# Side-chain replacements in an antibody against a DUF1844 domain-containing protein

The target was a DUF1844 domain-containing protein: MKDEKKPSETPETEKGEKPQGEKVREPVKVRELLLLTLANLEGKAWAYLGAITHVETGEMKKDLKEAKLAIDAYAALYELIKNEIGDEEKKHLELVLSNLRLNFVKEKE

The starting antibody Fv, numbered sequentially along each chain, was: VH: QVQLVQSGAEVKKPGSSVKVSCKASGYHDMYFRFSWVRQAPGQGLEWIGGIDTWNGTTNYNAKFQGRVTITVDKSTTTAYMELSSLRSEDTAVYFCARYPPGMEGLREIVWGQGTTVTVSS VL: DIQMTQSPSSLSASVGDRVTITCKASQSVLFGLAWYQQKPGKAPKFLIYANPSFQSGVPDRFSGSGSGTDFTLTISSLQPEDFATYFCQQSNLNRWTFGQGTKLEIK

A model of the two together, with the target as the first chain:
């Protein structure tokens, strides 16, 4: 059975009114999936550093072991994608990683 | 529940300075960012700058570099934007915004109600 | 700095119409491009991220698409509450740039 990536059939594909539709129904590229994964790892890292609440619970919970895992995973995934993104995006992701590492060291003391 | 309340309207003379405050309430202590945006009458949104509350780093739009100072007082959870050497072109509504870190942090953005600054002789 | 060029600057449409607003960046912006809705006298309101992988929590009639430098916001069937001004925004390096805005008016 074909499950759908596209939820309900969208009327935007109807005749005569279609937007300048880039094929929004094309498969998500792995680069985009990895960027989403980097975003999730950053969020978990900040949450486990005690900087923000966890999205799934709405509560603060610090856990430096989990924070380190998230940061290390972020760093590893960044190395895989860095040549697939532009220079400004590289600078941004590197700044994020640097800030996460700095704050991890501060929270370990 | 998170709420940003900005200071009241200001009428200023050219050459003077204005300092707008933005007090955050209704949240637990955590790291976040403040950003300041203005909108002149009938015009679009213009980013002024922002501040990161966990390391104090500021970023400013080059247009305002040298005339703007953004600070945060963590004890009162209040951000400030001071703009100096005011000109008539600085007449605008000034908005503050607060959002968490992360690539999707803008989804949780909260805005202040805006502060009207009028610069006239 | 990344420049954002938004078009059209204004648009007249009727309830039920499909509209598309575009935003072009001077450099690649793969994530963090956001769309805002603003009504007169109010602060802007976050609407949706443009990247489809980051979409959630909006009425079905709003969709964002695009990557790299070219992005669109589509409203598939306008409702009376959708008449407002729309802005795109990039936030790379925590530096913001807004498009010039698109005023969507009732025809």
């Amino acid at each position: 059975m074909k499950d759908e990536k596209k939820p309900s059939e969208t009327p935007e594909t109807e005749k005569g009114e279609k937007p300048q539709g880039e094929k929004v129904r094309e498969p998500v590229k792995v680069r985009e999936l990895l960027l989403l994964t980097l975003a999730n790892l950053e969020g978990k890292a900040w949450a486990y550093l005690g900087a923000i609440t966890h999205v799934e619970t709405g509560e603060m919970k610090k856990d430096l072991k989990e924070a380190k895992l998230a940061i290390d995973a972020y760093a590893a995934l960044y190395e895989l994608i860095k040549n697939e993104i532009g220079d400004e995006e590289k600078k941004h992701l590197e700044l994020v990683l640097s800030n996460l590492r700095l704050n991890f060291v501060k929270e370990k003391e | 529940q998170v709420q940003l309340v900005q200071s009241g309207a200001e009428v200023k003379k050219p050459g003077s300075s204005v300092k707008v405050s933005c007090k955050a309430s209704g949240y637990h202590d955590m790291y976040f960012r403040f950003s300041w945006v203005r909108q002149a009458p009938g015009q679009g949104l213009e980013w002024i700058g922002g501040i990161d509350t966990w390391n104090g780093t500021t970023n400013y739009n080059a247009k305002f570099q040298g005339r703007v100072t953004i600070t945060v007082d963590k004890s009162t959870t209040t951000a400030y934007m001071e703009l100096s050497s005011l000109r008539s072109e600085d007449t605008a509504v000034y908005f503050c915004a607060r959002y968490p870190p992360g690539m999707e942090g803008l989804r949780e953005i909260v805005w202040g109600q805006g502060t009207t600054v009028t610069v006239s002789s | 700095d990344i420049q954002m060029t938004q078009s059209p600057s204004s648009l007249s449409a009727s309830v039920g119409d499909r509209v598309t607003i575009t935003c072009k960046a001077s450099q690649s912006v793969l994530f963090g491009l956001a769309w805002y809705q603003q009504k007169p006298g109010k602060a802007p309101k976050f609407l949706i991220y443009a990247n489809p992988s980051f979409q959630s929590g909006v009425p079905d009639r709003f969709s964002g698409s695009g990557s790299g430098t070219d992005f669109t916001l589509t409203i598939s069937s306008l409702q009376p509450e959708d008449f407002a001004t729309y802005f795109c925004q990039q936030s790379n390096l925590n530096r913001w740039t807004f498009g010039q805005g698109t005023k969507l008016e009732i025809k």

All structures and binding effects described here were predicted by computation, not measured in experiments.

## Light CDR1 and heavy CDR2 and CDR3

The first design, light L30E, was strongly disfavored by the calculation. In CDR1, light Leu30 had rested against target Leu35 and Glu89, whereas the glutamate variant could not be placed reliably. Losing a hydrophobic contact and bringing a negative charge beside Glu89 probably both hurt.

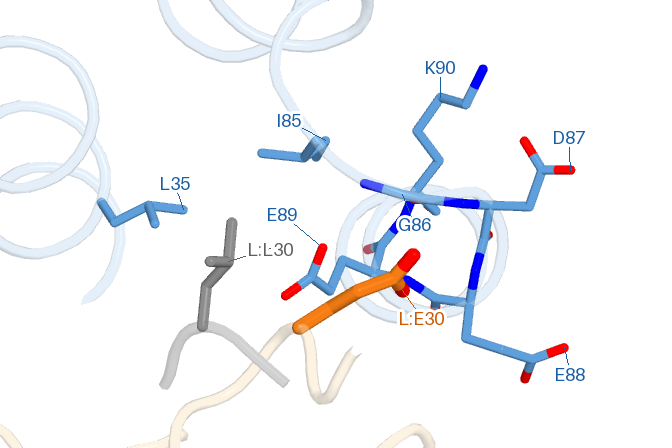
Light L30E laid onto the earlier pose near target Leu35 and Glu89, with the old side chain gray, the new one orange and target residues blue. These views use one predicted model apiece and draw its polar contacts as dashes; some don't hold up in repeat predictions, and the text doesn't count them.

Heavy P101W, in CDR3, also fared far worse than the start. The proline had nestled against target Trp46 and Ile52, and with tryptophan no dependable binding arrangement emerged. The large indole may not have fitted, or the loop may have needed proline's rigidity.

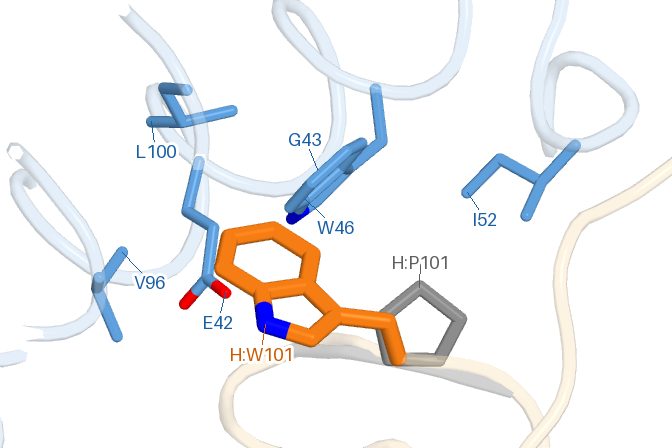
Heavy P101W laid onto the earlier pose beside target Trp46 and Ile52.

The calculation disfavored heavy N55S in CDR2. The asparagine had only grazed target Asn99, and the serine variant's placement was uncertain, so the contacts did not explain the loss.

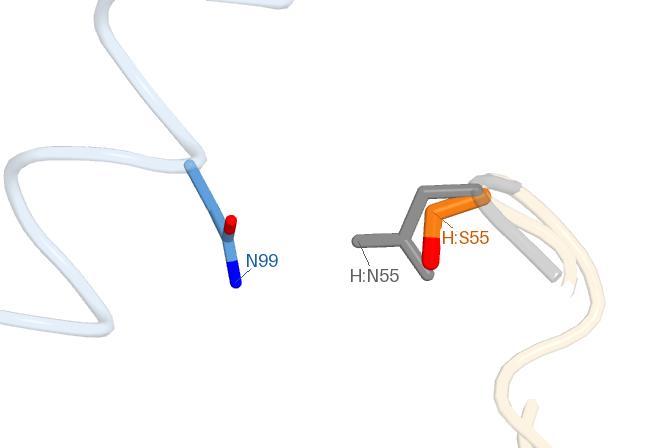
Heavy N55S laid onto the earlier pose near target Asn99.

## Heavy CDR1 and light CDR3

Heavy H28K was favored over the start and became the template, the design on which further replacements were made. The histidine in CDR1 had made no lasting contact, but lysine lay against target Thr53 and formed a salt bridge with Glu59. Its length and positive charge seemed to suit this acidic loop. The antibody also shifted, bringing heavy Met30 against target Ala51 and adding a backbone hydrogen bond from heavy Met103 to target Glu42.

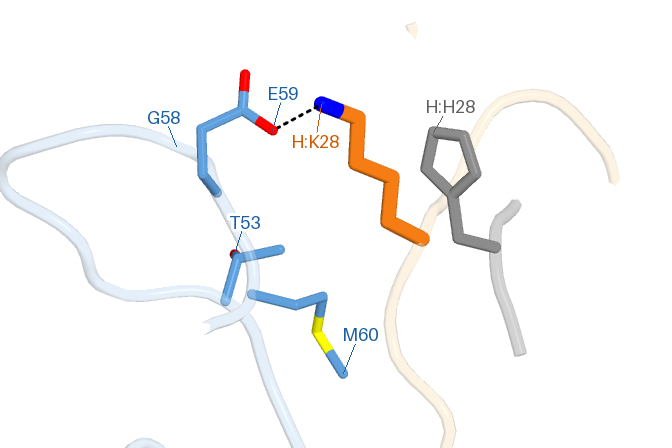
Heavy H28K with target Thr53, Gly58, Glu59 and Met60.

Against this template, light L93I in CDR3 was disfavored. Leucine had touched target Lys91 and His92 and hydrogen-bonded to the latter through its backbone. Isoleucine, in a shifted pose, retained only the packing against His92. Branching closer to the backbone may have spoiled the fit despite the unchanged size.

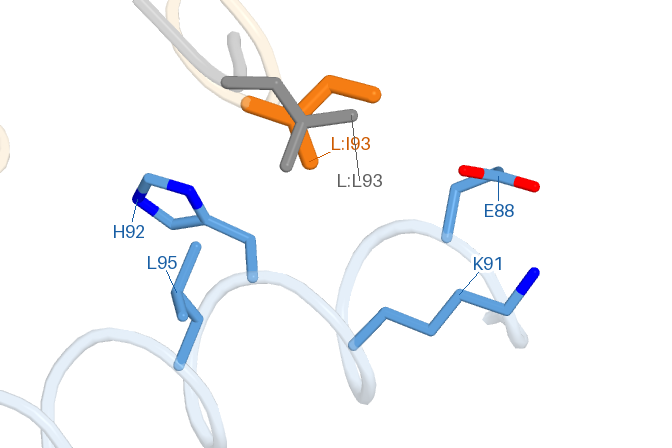
Light L93I with target Glu88, Lys91, His92 and Leu95.

Light S91F, in the same loop, likewise fell below the template. Serine had just brushed target His92, and phenylalanine found no stable partner. As the antibody moved, light Phe54 met target Leu36 and Ala39, while heavy Met30 lost its packing against target Ala51. The added bulk apparently rearranged the interface without contributing directly to it.

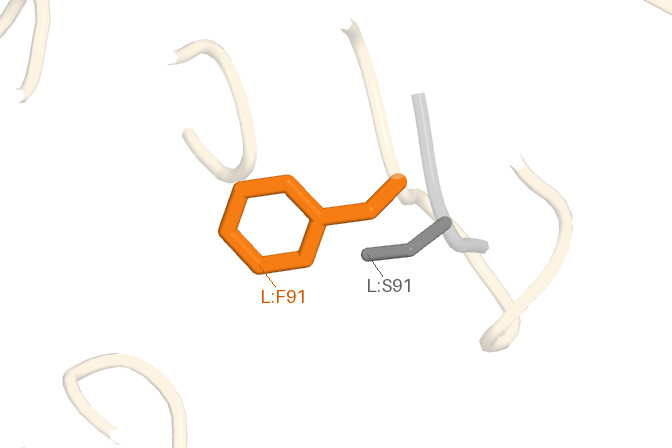
Light S91F, with no target residue close enough to be drawn.

The calculation strongly favored heavy M30K, which joined H28K in the template. Like methionine, lysine lay against target Ala51 and shared a backbone-to-backbone hydrogen bond with it, but it added a salt bridge to target Glu107. Its hydrocarbon stem could plausibly do methionine's job while its charged tip reached a new partner. Elsewhere, light Phe54 gained contact with target Leu36.

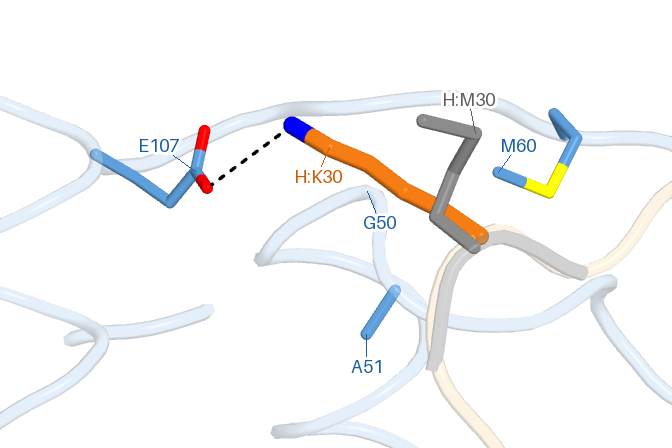
Heavy M30K with target Gly50, Ala51, Met60 and Glu107.

## The light chain around target Glu89

Light L30Y was heavily disfavored. Tyrosine preserved leucine's contacts with target Leu35 and Glu89, but lost the backbone hydrogen bond that leucine made to Glu89 in this template. The pose changed, and although heavy Pro100 reached target Ile52, hydrogen bonds disappeared between heavy Tyr31 and target Glu107, light Ser28 and target Glu89, and light Asn92 and target Glu88. The ring was probably too large to fit without displacing its neighbors.

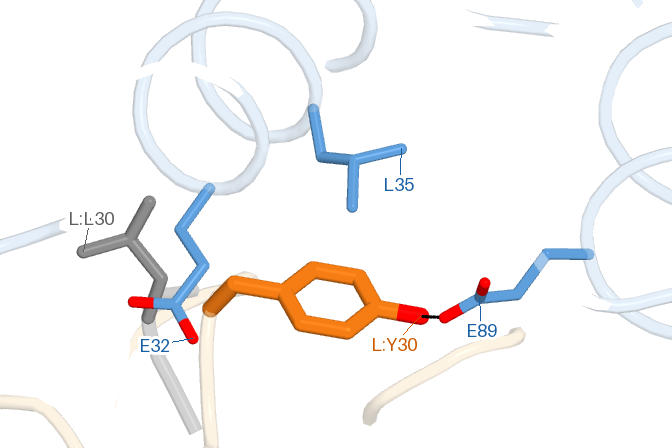
Light L30Y near target Glu32, Leu35 and Glu89, with the old binder laid onto the new pose.

Light N92L, in CDR3, was favored by the calculation and carried forward. Asparagine's hydrogen bond to the backbone of target Glu88 gave way to leucine's packing against Glu89 and His92. Light Leu30 also gained contacts with target Arg31 and Ile85, while heavy Tyr31 lost its hydrogen bond to target Glu107. The broader packing appeared to outweigh the lost bonds, since even polar residues offer carbon surfaces for a leucine to cover.

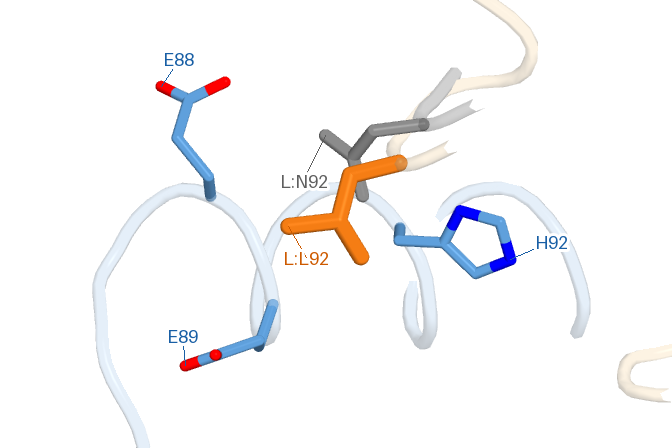
Light N92L with target Glu88, Glu89 and His92.

At the same position, light L92Y ranked far below the new template. Tyrosine hydrogen-bonded to the backbone of target Glu89 but gave up leucine's packing. The antibody moved, and light Leu30 lost its contacts with target Arg31 and Ile85 and its backbone bond to Glu89. As at light position 30, an aliphatic side chain seemed to fit better than a bulky ring.

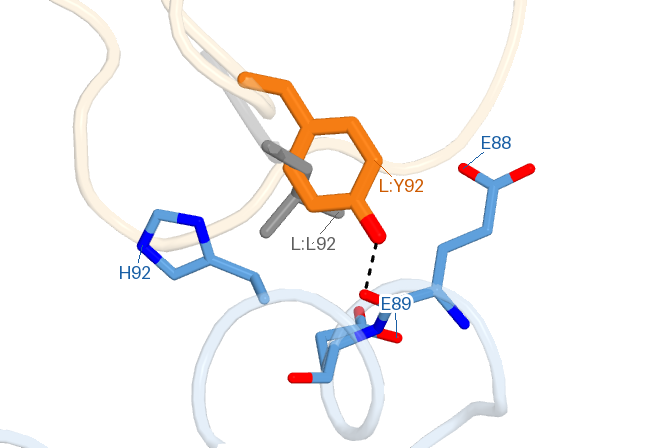
Light L92Y with target Glu88, Glu89 and His92.

## Heavy CDR1 near target Trp46 and Asn103

The calculation disfavored heavy Y31R. Tyrosine had lain against target Trp46, Ala51 and Asn103, with hydrogen bonds to the last two. Arginine kept both bonds and the Ala51 contact and added a salt bridge to target Glu107, but lost the other packing. The pose shifted, and heavy Lys30 no longer rested against Ala51. A second cation may have offered little where Lys30 already paired with Glu107.

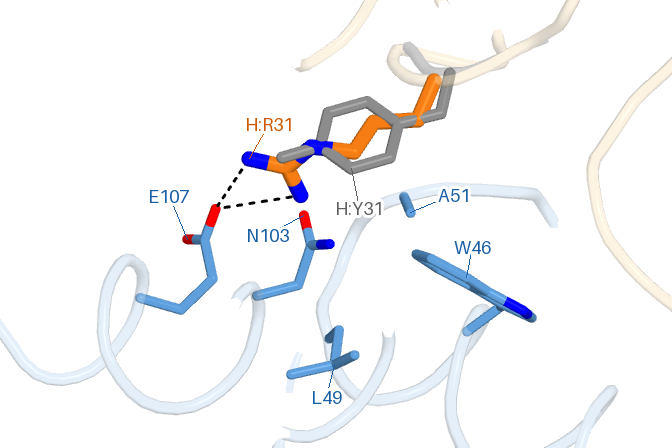
Heavy Y31R with target Trp46, Ala51, Asn103 and Glu107.

Heavy Y31Q came out about level with the template, which kept its tyrosine. Glutamine retained only the packing and backbone bond with target Ala51, and heavy Lys30 again lost its packing there. New CDR2 contacts may have compensated: heavy Trp54 met target Asn99 and made a backbone hydrogen bond to Lys106, while heavy Asn55 hydrogen-bonded to target Asn99. The aromatic ring thus appeared dispensable.

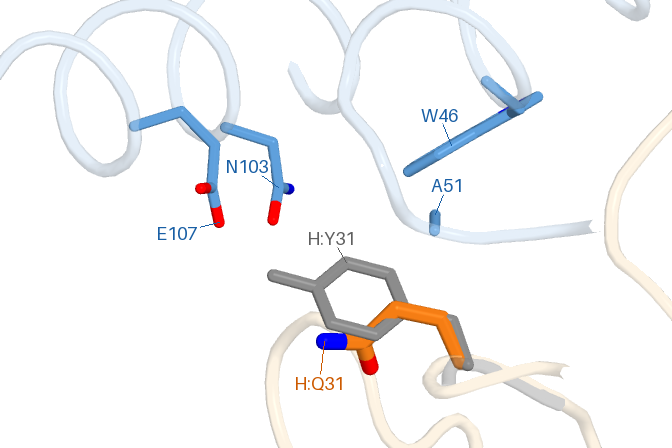
Heavy Y31Q with target Trp46, Ala51, Asn103 and Glu107.

## Light CDR1 and heavy CDR3

Light S28K was neither favored nor disfavored, and was not retained. Serine in CDR1 had hydrogen-bonded to target Glu89, whereas lysine only skimmed that residue and formed no salt bridge. An opposite charge nearby was not enough to improve predicted binding.

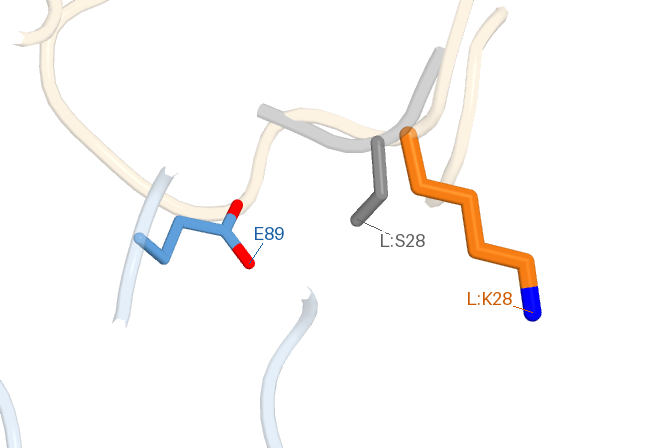
Light S28K beside target Glu89.

The opposite charge, light S28E, also left the prediction about unchanged, so serine stayed. Glutamate lost the hydrogen bond and made only glancing contact with target Arg31 and Glu89. Together, the two designs suggested that neither this bond nor the charge here mattered much.

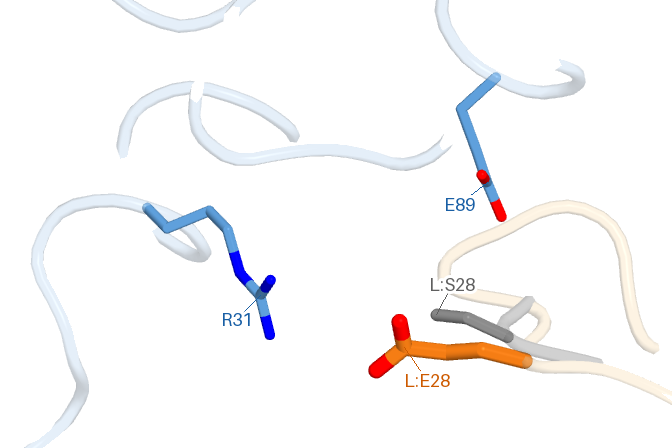
Light S28E beside target Arg31 and Glu89.

Heavy M103Q, in CDR3, was disfavored by the calculation. Methionine had covered target Leu38 and Ala39, with a backbone hydrogen bond to Glu42, while glutamine lay loosely near target Ile52 and Val55. In the altered pose, heavy Pro100, heavy Arg107 and light Leu30 reached target Ile52, Thr53 and His92, respectively. However, heavy Lys28 lost a hydrogen bond to the backbone of target Gly58, and light Leu30 left target Arg31 and Ile85. A polar amide was probably a poor match for methionine's hydrophobic patch.

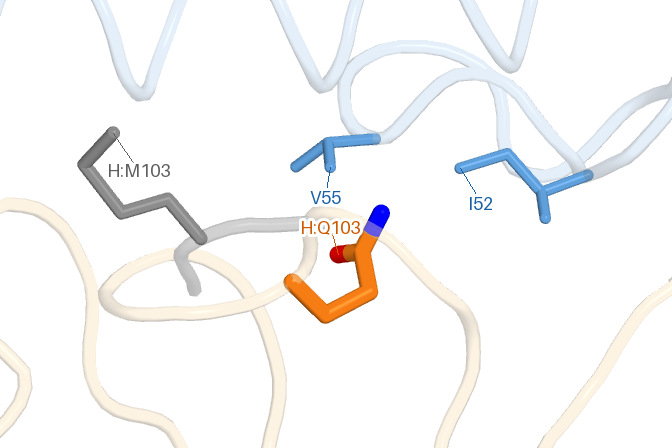
Heavy M103Q near target Ile52 and Val55, with the old binder laid onto the new pose.

## The whole interface

The best design combined heavy H28K/M30K with light N92L and was strongly favored over the start: VH: QVQLVQSGAEVKKPGSSVKVSCKASGYKDKYFRFSWVRQAPGQGLEWIGGIDTWNGTTNYNAKFQGRVTITVDKSTTTAYMELSSLRSEDTAVYFCARYPPGMEGLREIVWGQGTTVTVSS VL: DIQMTQSPSSLSASVGDRVTITCKASQSVLFGLAWYQQKPGKAPKFLIYANPSFQSGVPDRFSGSGSGTDFTLTISSLQPEDFATYFCQQSLLNRWTFGQGTKLEIK

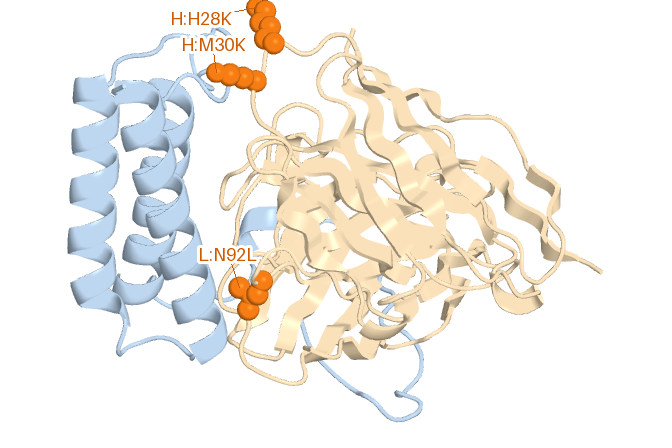
The final complex, with the target pale blue, the binder pale orange and side chains that differ from the start as orange spheres.

The predictions favored lysines at heavy positions 28 and 30, where they reached target Glu59 and Glu107 while heavy CDR1 held the backbone of target Ala51. On the target's helices they favored nonpolar side chains of the right shape: light Leu30 and Phe31 against target Leu35 and Glu89, light Leu92 and Leu93 around target His92, and heavy Met103 over target Leu38 and Ala39. Compact heavy Pro101 suited target Trp46 and Ile52, and asparagine was preferred to serine at heavy position 55.

Light position 28 tolerated either charge, and heavy position 31 accepted glutamine but not arginine. The calculation argued against large aromatics at light positions 30, 91 and 92 and heavy position 101, an acid at light 30, isoleucine at light 93 and a polar amide at heavy 103.